Scientist: The target is the plasmid stabilization system protein from Desulforamulus ruminis.

Target sequence: MDENEKHYRVVISQHANGRMWKHFYFLARVSEKAAEQMLNTMLKDIRSLETLPMRNPFYESSYLPENKYRYLLSAQRYRIVYFIEKAESTVYVEDIEDCRQSY

Starting minibinder: MFGLSDYSEEELERLVRDAIEVFRFIAAGGDSEAMRRLLESFPDISLEQIAYAQESEVISDEMKALAKAILRRR

Folding the sequences together gives this model.
Amino acid sequence: MDENEKHYRVVISQHANGRMWKHFYFLARVSEKAAEQMLNTMLKDIRSLETLPMRNPFYESSYLPENKYRYLLSAQRYRIVYFIEKAESTVYVEDIEDCRQSY
Amino acid sequence: MFGLSDYSEEELERLVRDAIEVFRFIAAGGDSEAMRRLLESFPDISLEQIAYAQESEVISDEMKALAKAILRRR
């Protein structure tokens, strides 16, 4: 996190946070243990964006700008959608999708 | 905005446990007094996640408002 390796601050938008709760509650209705494990995994995956956030592929969509948003797969089911604001050394997580609904 | 990098690993672990307690509260249909007791027991990280859960239909407007009120008081 010093001069030898750039670290980014990771921030979760209000929208992505709401989607995270929605996904959590949907799973918790089936299994509290599974929901707990999912949220633990997801938070760790999101925190991993503190380093080398450009390593992940661009997120392609019909409604967002090209070559700006990227995504990270989490818990083998969710897509964490984010972008990098280099001027602020900050990663903004803007959405968390359920991949099973997308395809 | 929820600044995930502002919290320690231990605080994130507490957030996950508190999320289960929120789920249980909602599932039990708890009243306003139970809601207050629950949220008053939460650390800032858990209150922030609740307060900024915009667009989440699962977290009631009352719960979000209470979380924000507690945070302002701290």
């Amino acid at each position: 996190m010093d001069e030898n390796e750039k670290h980014y601050r990771v921030v979760i938008s209000q929208h992505a946070n709401g989607r995270m709760w929605k996904h959590f509650y949907f799973l918790a209705r089936v299994s509290e243990k599974a929901a707990e494990q999912m949220l633990n995994t997801m938070l760790k995956d999101i925190r991993s964006l503190e380093t080398l956030p450009m390593r992940n592929p661009f997120y392609e969509s019909s409604y967002l700008p090209e070559n700006k948003y990227r995504y990270l797969l989490s818990a083998q089911r969710y897509r964490i959608v984010y972008f990098i604001e280099k001027a602020e050394s900050t990663v903004y997580v803007e959405d968390i999708e359920d991949c099973r609904q997308s395809y | 905005m929820f600044g995930l990098s502002d919290y320690s690993e231990e605080e994130l672990e507490r957030l996950v446990r508190d999320a289960i307690e929120v789920f249980r509260f909602i599932a039990a249909g708890g009243d306003s007094e139970a809601m207050r007791r629950l949220l008053e027991s939460f650390p800032d990280i858990s209150l922030e996640q609740i307060a900024y859960a915009q667009e989440s239909e699962v977290i009631s407007d009352e719960m979000k408002a209470l979380a924000k009120a507690i945070l302002r008081r701290r």

All structures and outcomes here are computed predictions, not experimental measurements.

In the first round, binder Glu55 hydrogen-bonds to target His15, and binder Val58 rests against target Tyr25. Does E55A with V58D tend to improve or spoil binding?

Colleague: It tends to spoil predicted binding, and badly. Neither new residue holds a contact, and binder Ile26 also leaves target Tyr25. Losing a hydrogen bond and putting a charge beside an aromatic ring may both contribute.

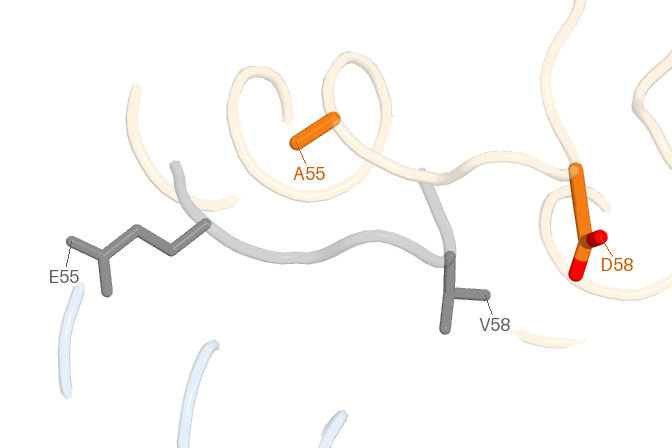
V58D and E55A, with old side chains gray and new ones orange; target residues, otherwise blue, are too distant to appear. Here and below, any dashes link polar atoms that lie close in one sampled model; the text goes by what most predictions agree on, which may be fewer bonds.

Scientist: Binder Ile20 touches target Phe24, Glu32 and Glu36, while binder Gln54 touches target Gln14. Do I20H and Q54L make a weaker binder?

Colleague: Yes, a much weaker one is predicted. No reliable binding arrangement emerges, so contacts cannot tell us which mutation is responsible.

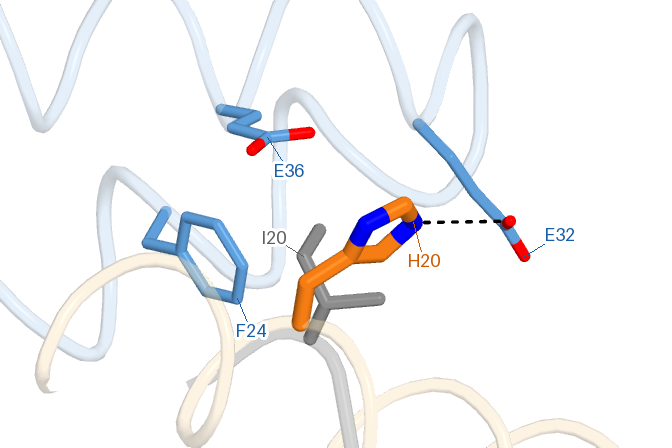
I20H with target Phe24, Glu32 and Glu36.

Scientist: Binder Gln54 and Glu55 meet target Gln14 and His15, respectively. Should I expect Q54V with E55Y to boost binding?

Colleague: No, expect a steep decline. Neither replacement keeps a steady contact, and binder Ile26 and Ile59 lose target Tyr25. New packing elsewhere apparently cannot compensate.

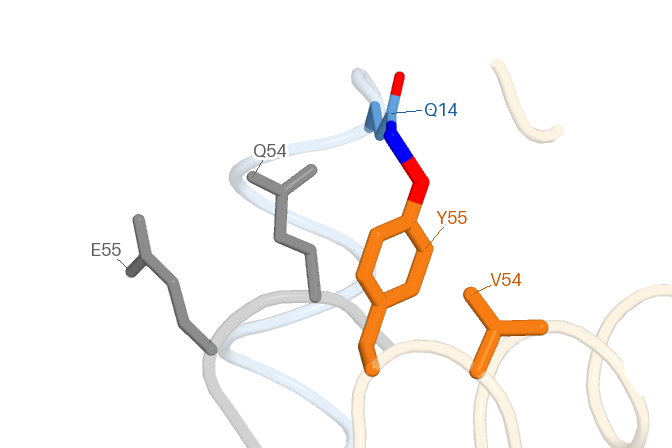
E55Y and Q54V with target Gln14.

Scientist: Binder Ile50 has no lasting contact, unlike Glu55 with its bond to target His15. Could you tell me whether I50L with E55Y improves affinity?

Colleague: No, predicted affinity drops sharply. The new leucine only grazes target Tyr25, and the tyrosine only brushes target Gly18, probably a poor exchange for that hydrogen bond.

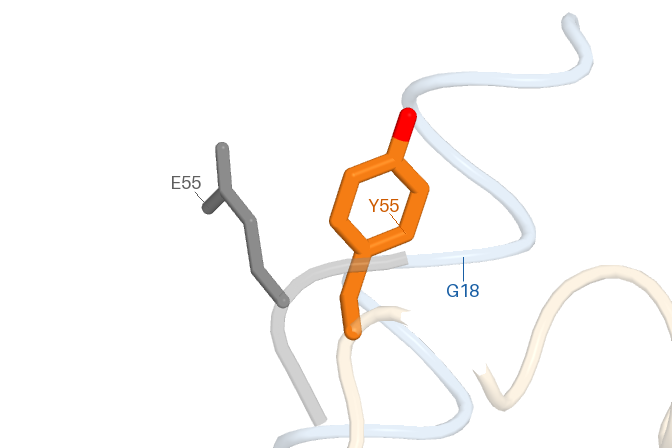
E55Y with target Gly18.

Scientist: Binder Leu4 pairs its backbone with target Val10 and nestles among that residue, Ile12, Ile46 and Arg47. Binder Asp6 forms a salt bridge with target Arg9. Say whether L4D with D6W hurts or helps.

Colleague: It hurts predicted binding. The binder shifts, its Asp4 disengages, and its Trp6 lies against target Val11, Ile12, Ser13 and Tyr92. A carboxylate likely suits leucine's largely hydrophobic site poorly, though tryptophan may also drive the shift.

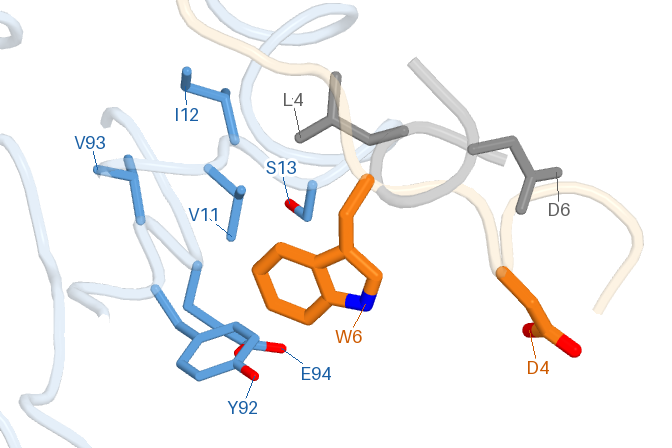
D6W and L4D with target Val11, Ile12, Ser13 and Tyr92.

Scientist: Binder Gly3 skims target Arg9, Val10 and Val11, and binder Ala19 sits against target Trp21 and Phe24. Assess whether G3N with A19S damages binding.

Colleague: It doesn't; predicted binding improves, and both mutations enter the parent sequence. Binder Asn3 now contacts target Val11, while serine is small enough to stay against both rings. The added contact may help, but others disappear, including the salt bridge to target Arg9, and neither mutation can be credited alone.

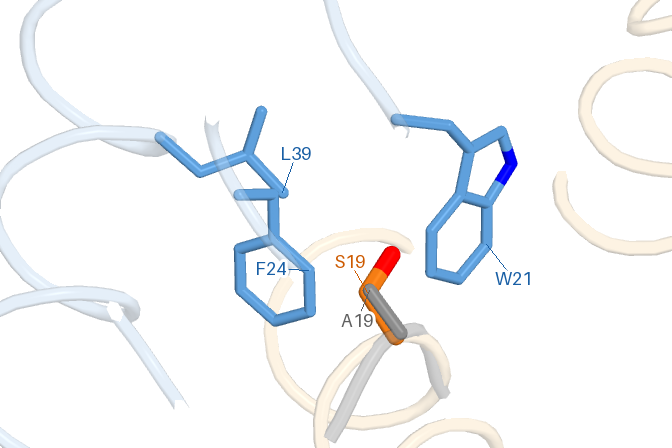
A19S with target Trp21, Phe24 and Leu39.

Scientist: Binder Phe2 packs against target Ile12 and pairs with its backbone. Binder Ser5 touches target Arg9 and hydrogen-bonds to target Val10 and Glu50. Does F2L with S5A tend to improve or spoil binding?

Colleague: It seems to do neither in the predictions, so the parent sequence stays. Leucine preserves both interactions with target Ile12, suggesting another hydrophobic residue can serve. Alanine still touches target Arg9 but gives up serine's hydrogen bonds, apparently at little net cost.

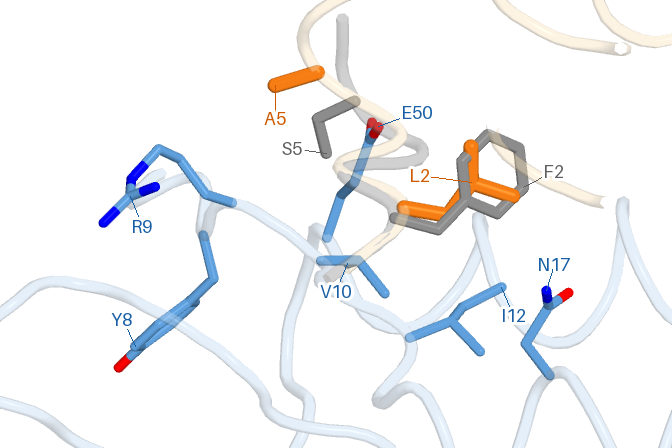
F2L and S5A with target Arg9, Val10, Ile12 and Glu50.

Scientist: Binder Phe2 lies against target Ile12, and binder Ile59 against target Trp21. I wonder whether F2H with I59M makes a weaker binder.

Colleague: Yes, a weaker binder is expected. Histidine keeps the backbone bond to target Ile12 but not the packing, perhaps because it is more polar. Methionine meets target Tyr25 instead of Trp21, and two hydrogen bonds to target Asn17 also go.

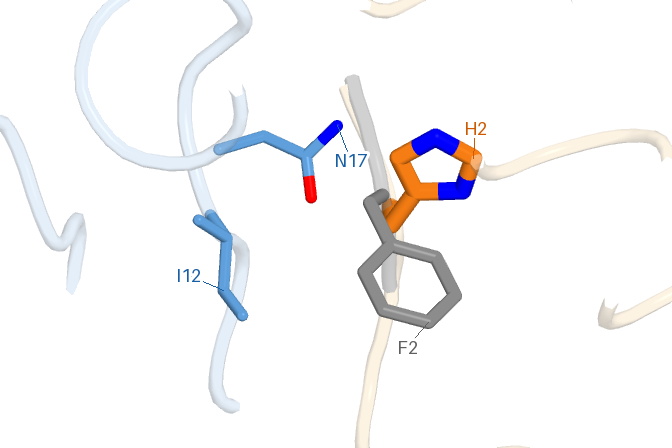
F2H with target Ile12 and Asn17.

Scientist: Target Arg47 hydrogen-bonds to the backbone of binder Tyr7 and touches binder Leu12. Should I expect Y7E with L12D to boost binding?

Colleague: No, expect a large decline. Yet the backbone bond survives, and binder Asp12 touches target Leu43 and forms a salt bridge with target Arg47. These contacts don't explain the result; removing two bulky residues might unsettle the binder's own packing.

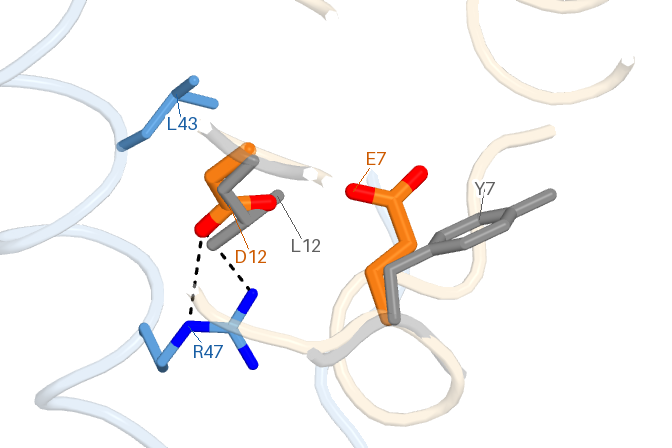
L12D and Y7E with target Leu43 and Arg47.

Scientist: In this round, binder Ser19 starts against target Trp21 and Phe24, with binder Glu55 bonded to target His15. Does S19A with E55M improve affinity?

Colleague: No, computed affinity drops greatly. Alanine keeps both aromatic contacts, but methionine loses the hydrogen bond and scarcely reaches target Lys22. That loss may matter, as may undoing part of the earlier improvement.

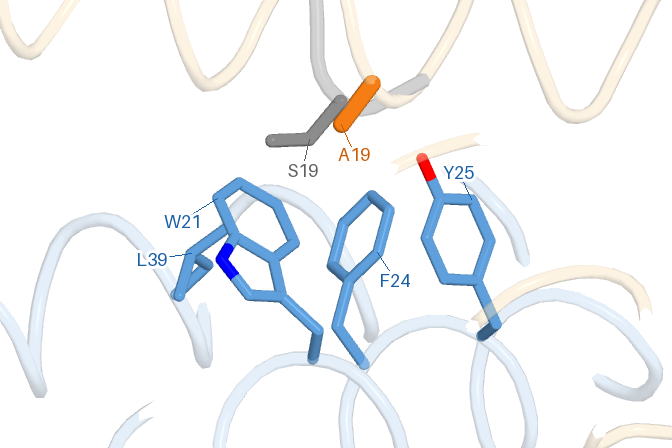
S19A with target Trp21, Phe24, Tyr25 and Leu39.

Scientist: Binder Leu4 pairs with target Val10 and touches target Ile46 and Arg47. The backbone of binder Tyr52 bonds to target Asn17. Say whether L4H with Y52R hurts or helps.

Colleague: Neither, by prediction, so the parent sequence stands. Histidine keeps leucine's contacts, adds target Val10, Ile12 and Leu43 as packing partners, and hydrogen-bonds to the last one's backbone. Arginine only grazes target Asn17, so gains and losses may cancel.

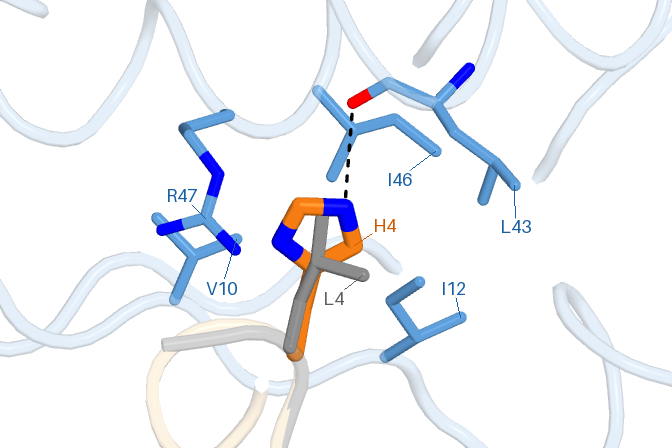
L4H with target Val10, Ile12, Leu43, Ile46 and Arg47.

Scientist: Binder Ile50 brushes target Trp21, and binder Glu55 bonds to target His15. Assess whether I50T with E55A damages binding.

Colleague: It does; modelled binding suffers severely. Neither replacement holds a contact, and the binder shifts. Since its Ile50 hardly reaches the target, that residue may instead support the fold, though the lost hydrogen bond could also be responsible.

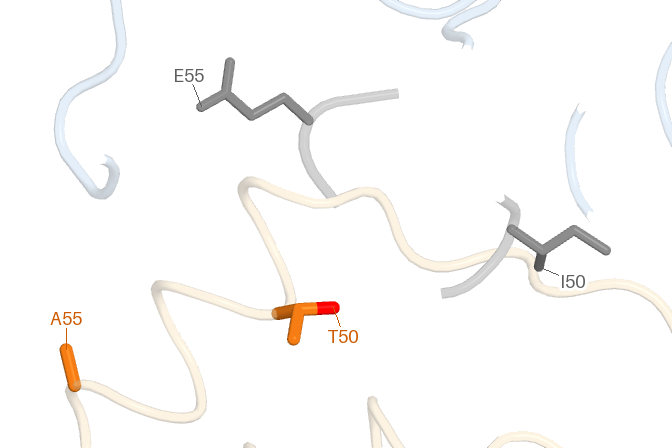
E55A and I50T, with no target residue near enough to draw.

Scientist: Binder Ser19 fits against target Trp21 and Phe24, and binder Ile50 just reaches that tryptophan. Does S19Y with I50N tend to improve or spoil binding?

Colleague: It tends to spoil predicted binding, by a wide margin. Tyrosine keeps both rings and adds target Leu39, but asparagine makes no steady contact, and binder Gln49 loses hydrogen bonds to target Asn17 and Trp21. Crowding by tyrosine or the loss of a hydrophobic residue from the binder's third helix could explain it.

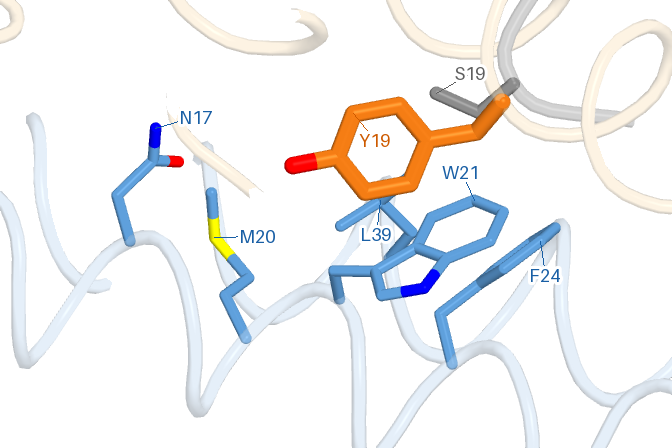
S19Y with target Asn17, Met20, Trp21, Phe24 and Leu39.

Scientist: Binder Ile20 contacts target Phe24, Glu32 and Glu36, and binder Glu55 bonds to target His15. Do I20H and E55Y together make a weaker binder?

Colleague: Not weaker, just equivalent in the predictions, and the parent sequence stays. Histidine hydrogen-bonds to both target glutamates, while tyrosine lies against target His15 and Gly18, plausibly replacing what is lost. Both mutations appear in earlier poor rounds, so their effects may depend on the surrounding sequence.

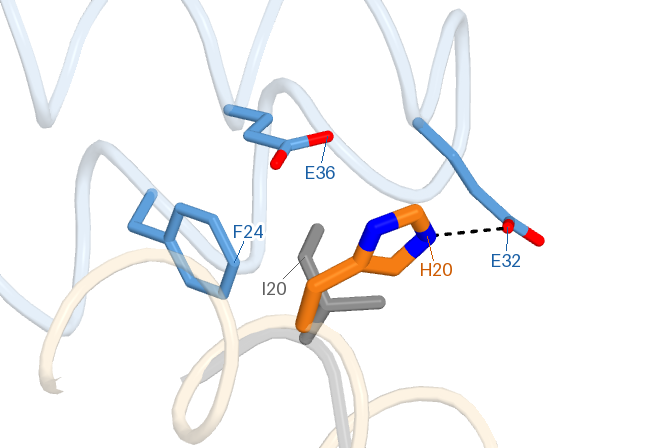
I20H with target Phe24, Glu32 and Glu36.

Scientist: Binder Phe2 and Leu4 pair with the target backbone at Ile12 and Val10, and pack against target Ile12, Ile46 and Arg47. Should I expect F2K with L4K to boost binding?

Colleague: No, expect a major decline. Both backbone bonds vanish, and of the two lysines only binder Lys4 even brushes the target, at Val10. Positive charges probably suit this hydrophobic patch, bordered by arginine, poorly.

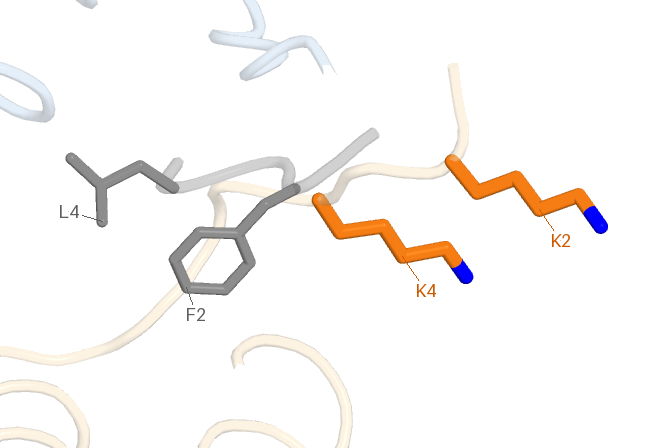
L4K and F2K, with no target residue near enough to draw.

Scientist: Binder Ile20 touches target Phe24, Glu32 and Glu36, and binder Arg24 forms a salt bridge with that Glu32. Could you tell me whether I20Y with R24H improves affinity?

Colleague: No, predicted affinity drops steeply. Tyrosine touches and hydrogen-bonds to target Glu32 but loses the other two partners. Histidine, shorter than arginine and mostly neutral, hardly reaches that glutamate. The lost salt bridge is a plausible cause.

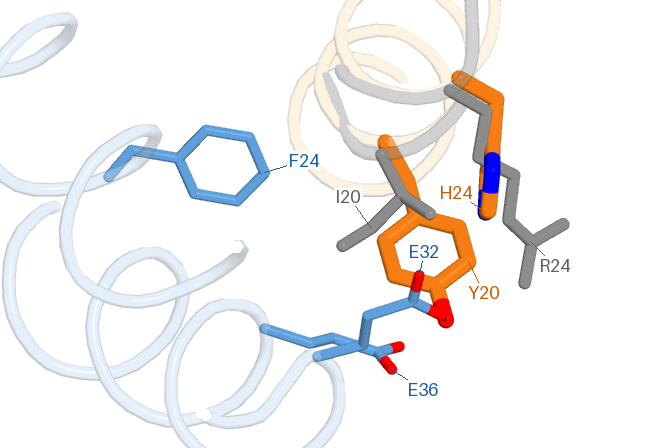
I20Y and R24H with target Phe24, Glu32 and Glu36.

Scientist: Binder Met1 rests on target Val11 and Tyr92, and binder Glu9 only grazes target Arg47. Say whether M1Q with E9D hurts or helps.

Colleague: It helps predicted binding, and both mutations join the parent sequence. Glutamine contacts target Val11 and Ser13, while aspartate forms a salt bridge with target Arg47. The shorter acid may place its charge better, though contacts also change elsewhere and neither mutation is tested alone.

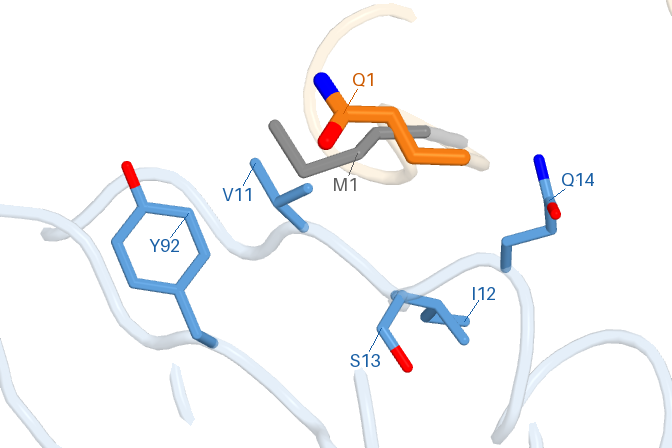
M1Q with target Val11, Ser13 and Tyr92.

Scientist: Which design is best overall?

Colleague: The one carrying M1Q, G3N, E9D and A19S. It is predicted to bind far better than the starting design, with a confidently modelled interface.

Final sequence: QFNLSDYSDEELERLVRDSIEVFRFIAAGGDSEAMRRLLESFPDISLEQIAYAQESEVISDEMKALAKAILRRR

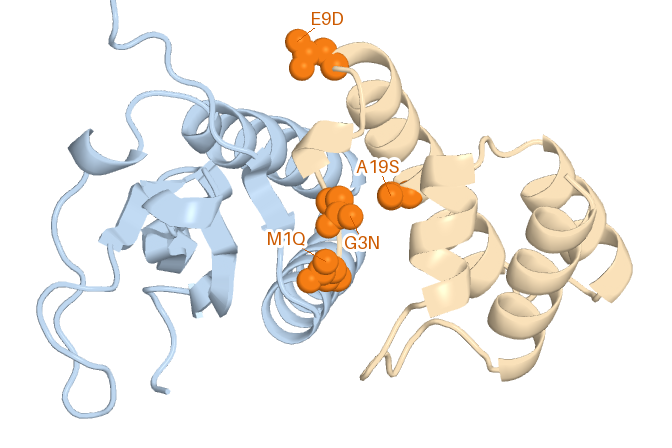
The final complex, with the target pale blue, the binder pale orange and the mutated side chains as orange spheres.

Scientist: What does this target want from a binder?

Colleague: The predictions favor an opening loop that pairs with the backbone of target Val10 and Ile12. Binder position 2 suits hydrophobic phenylalanine or leucine, and position 4 accepts leucine or histidine. Designs with aspartate or lysine in these anchors fare worse. Nearby, the best binder has Gln1, Asn3 and an Asp9 that pairs with target Arg47.

Along the binder's first helix, the predictions favor a small residue such as Ser19 against target Trp21 and Phe24, hydrophobic Leu12, and Arg24 opposite target Glu32. Binder Ile20 packs well, with histidine tolerated in one pairing. Binder Val16, Phe23 and Gln49 also carry the interface, though no round varies them.

Further along, they favor keeping binder Gln54 against target Gln14 and binder Val58 against target Tyr25. Binder Ile50 and Glu55 are also best left alone despite lacking steady contacts in the final model: every round changing the former, and all but one changing the latter, fares far worse. Since mutations always come in pairs, each preference remains an inference.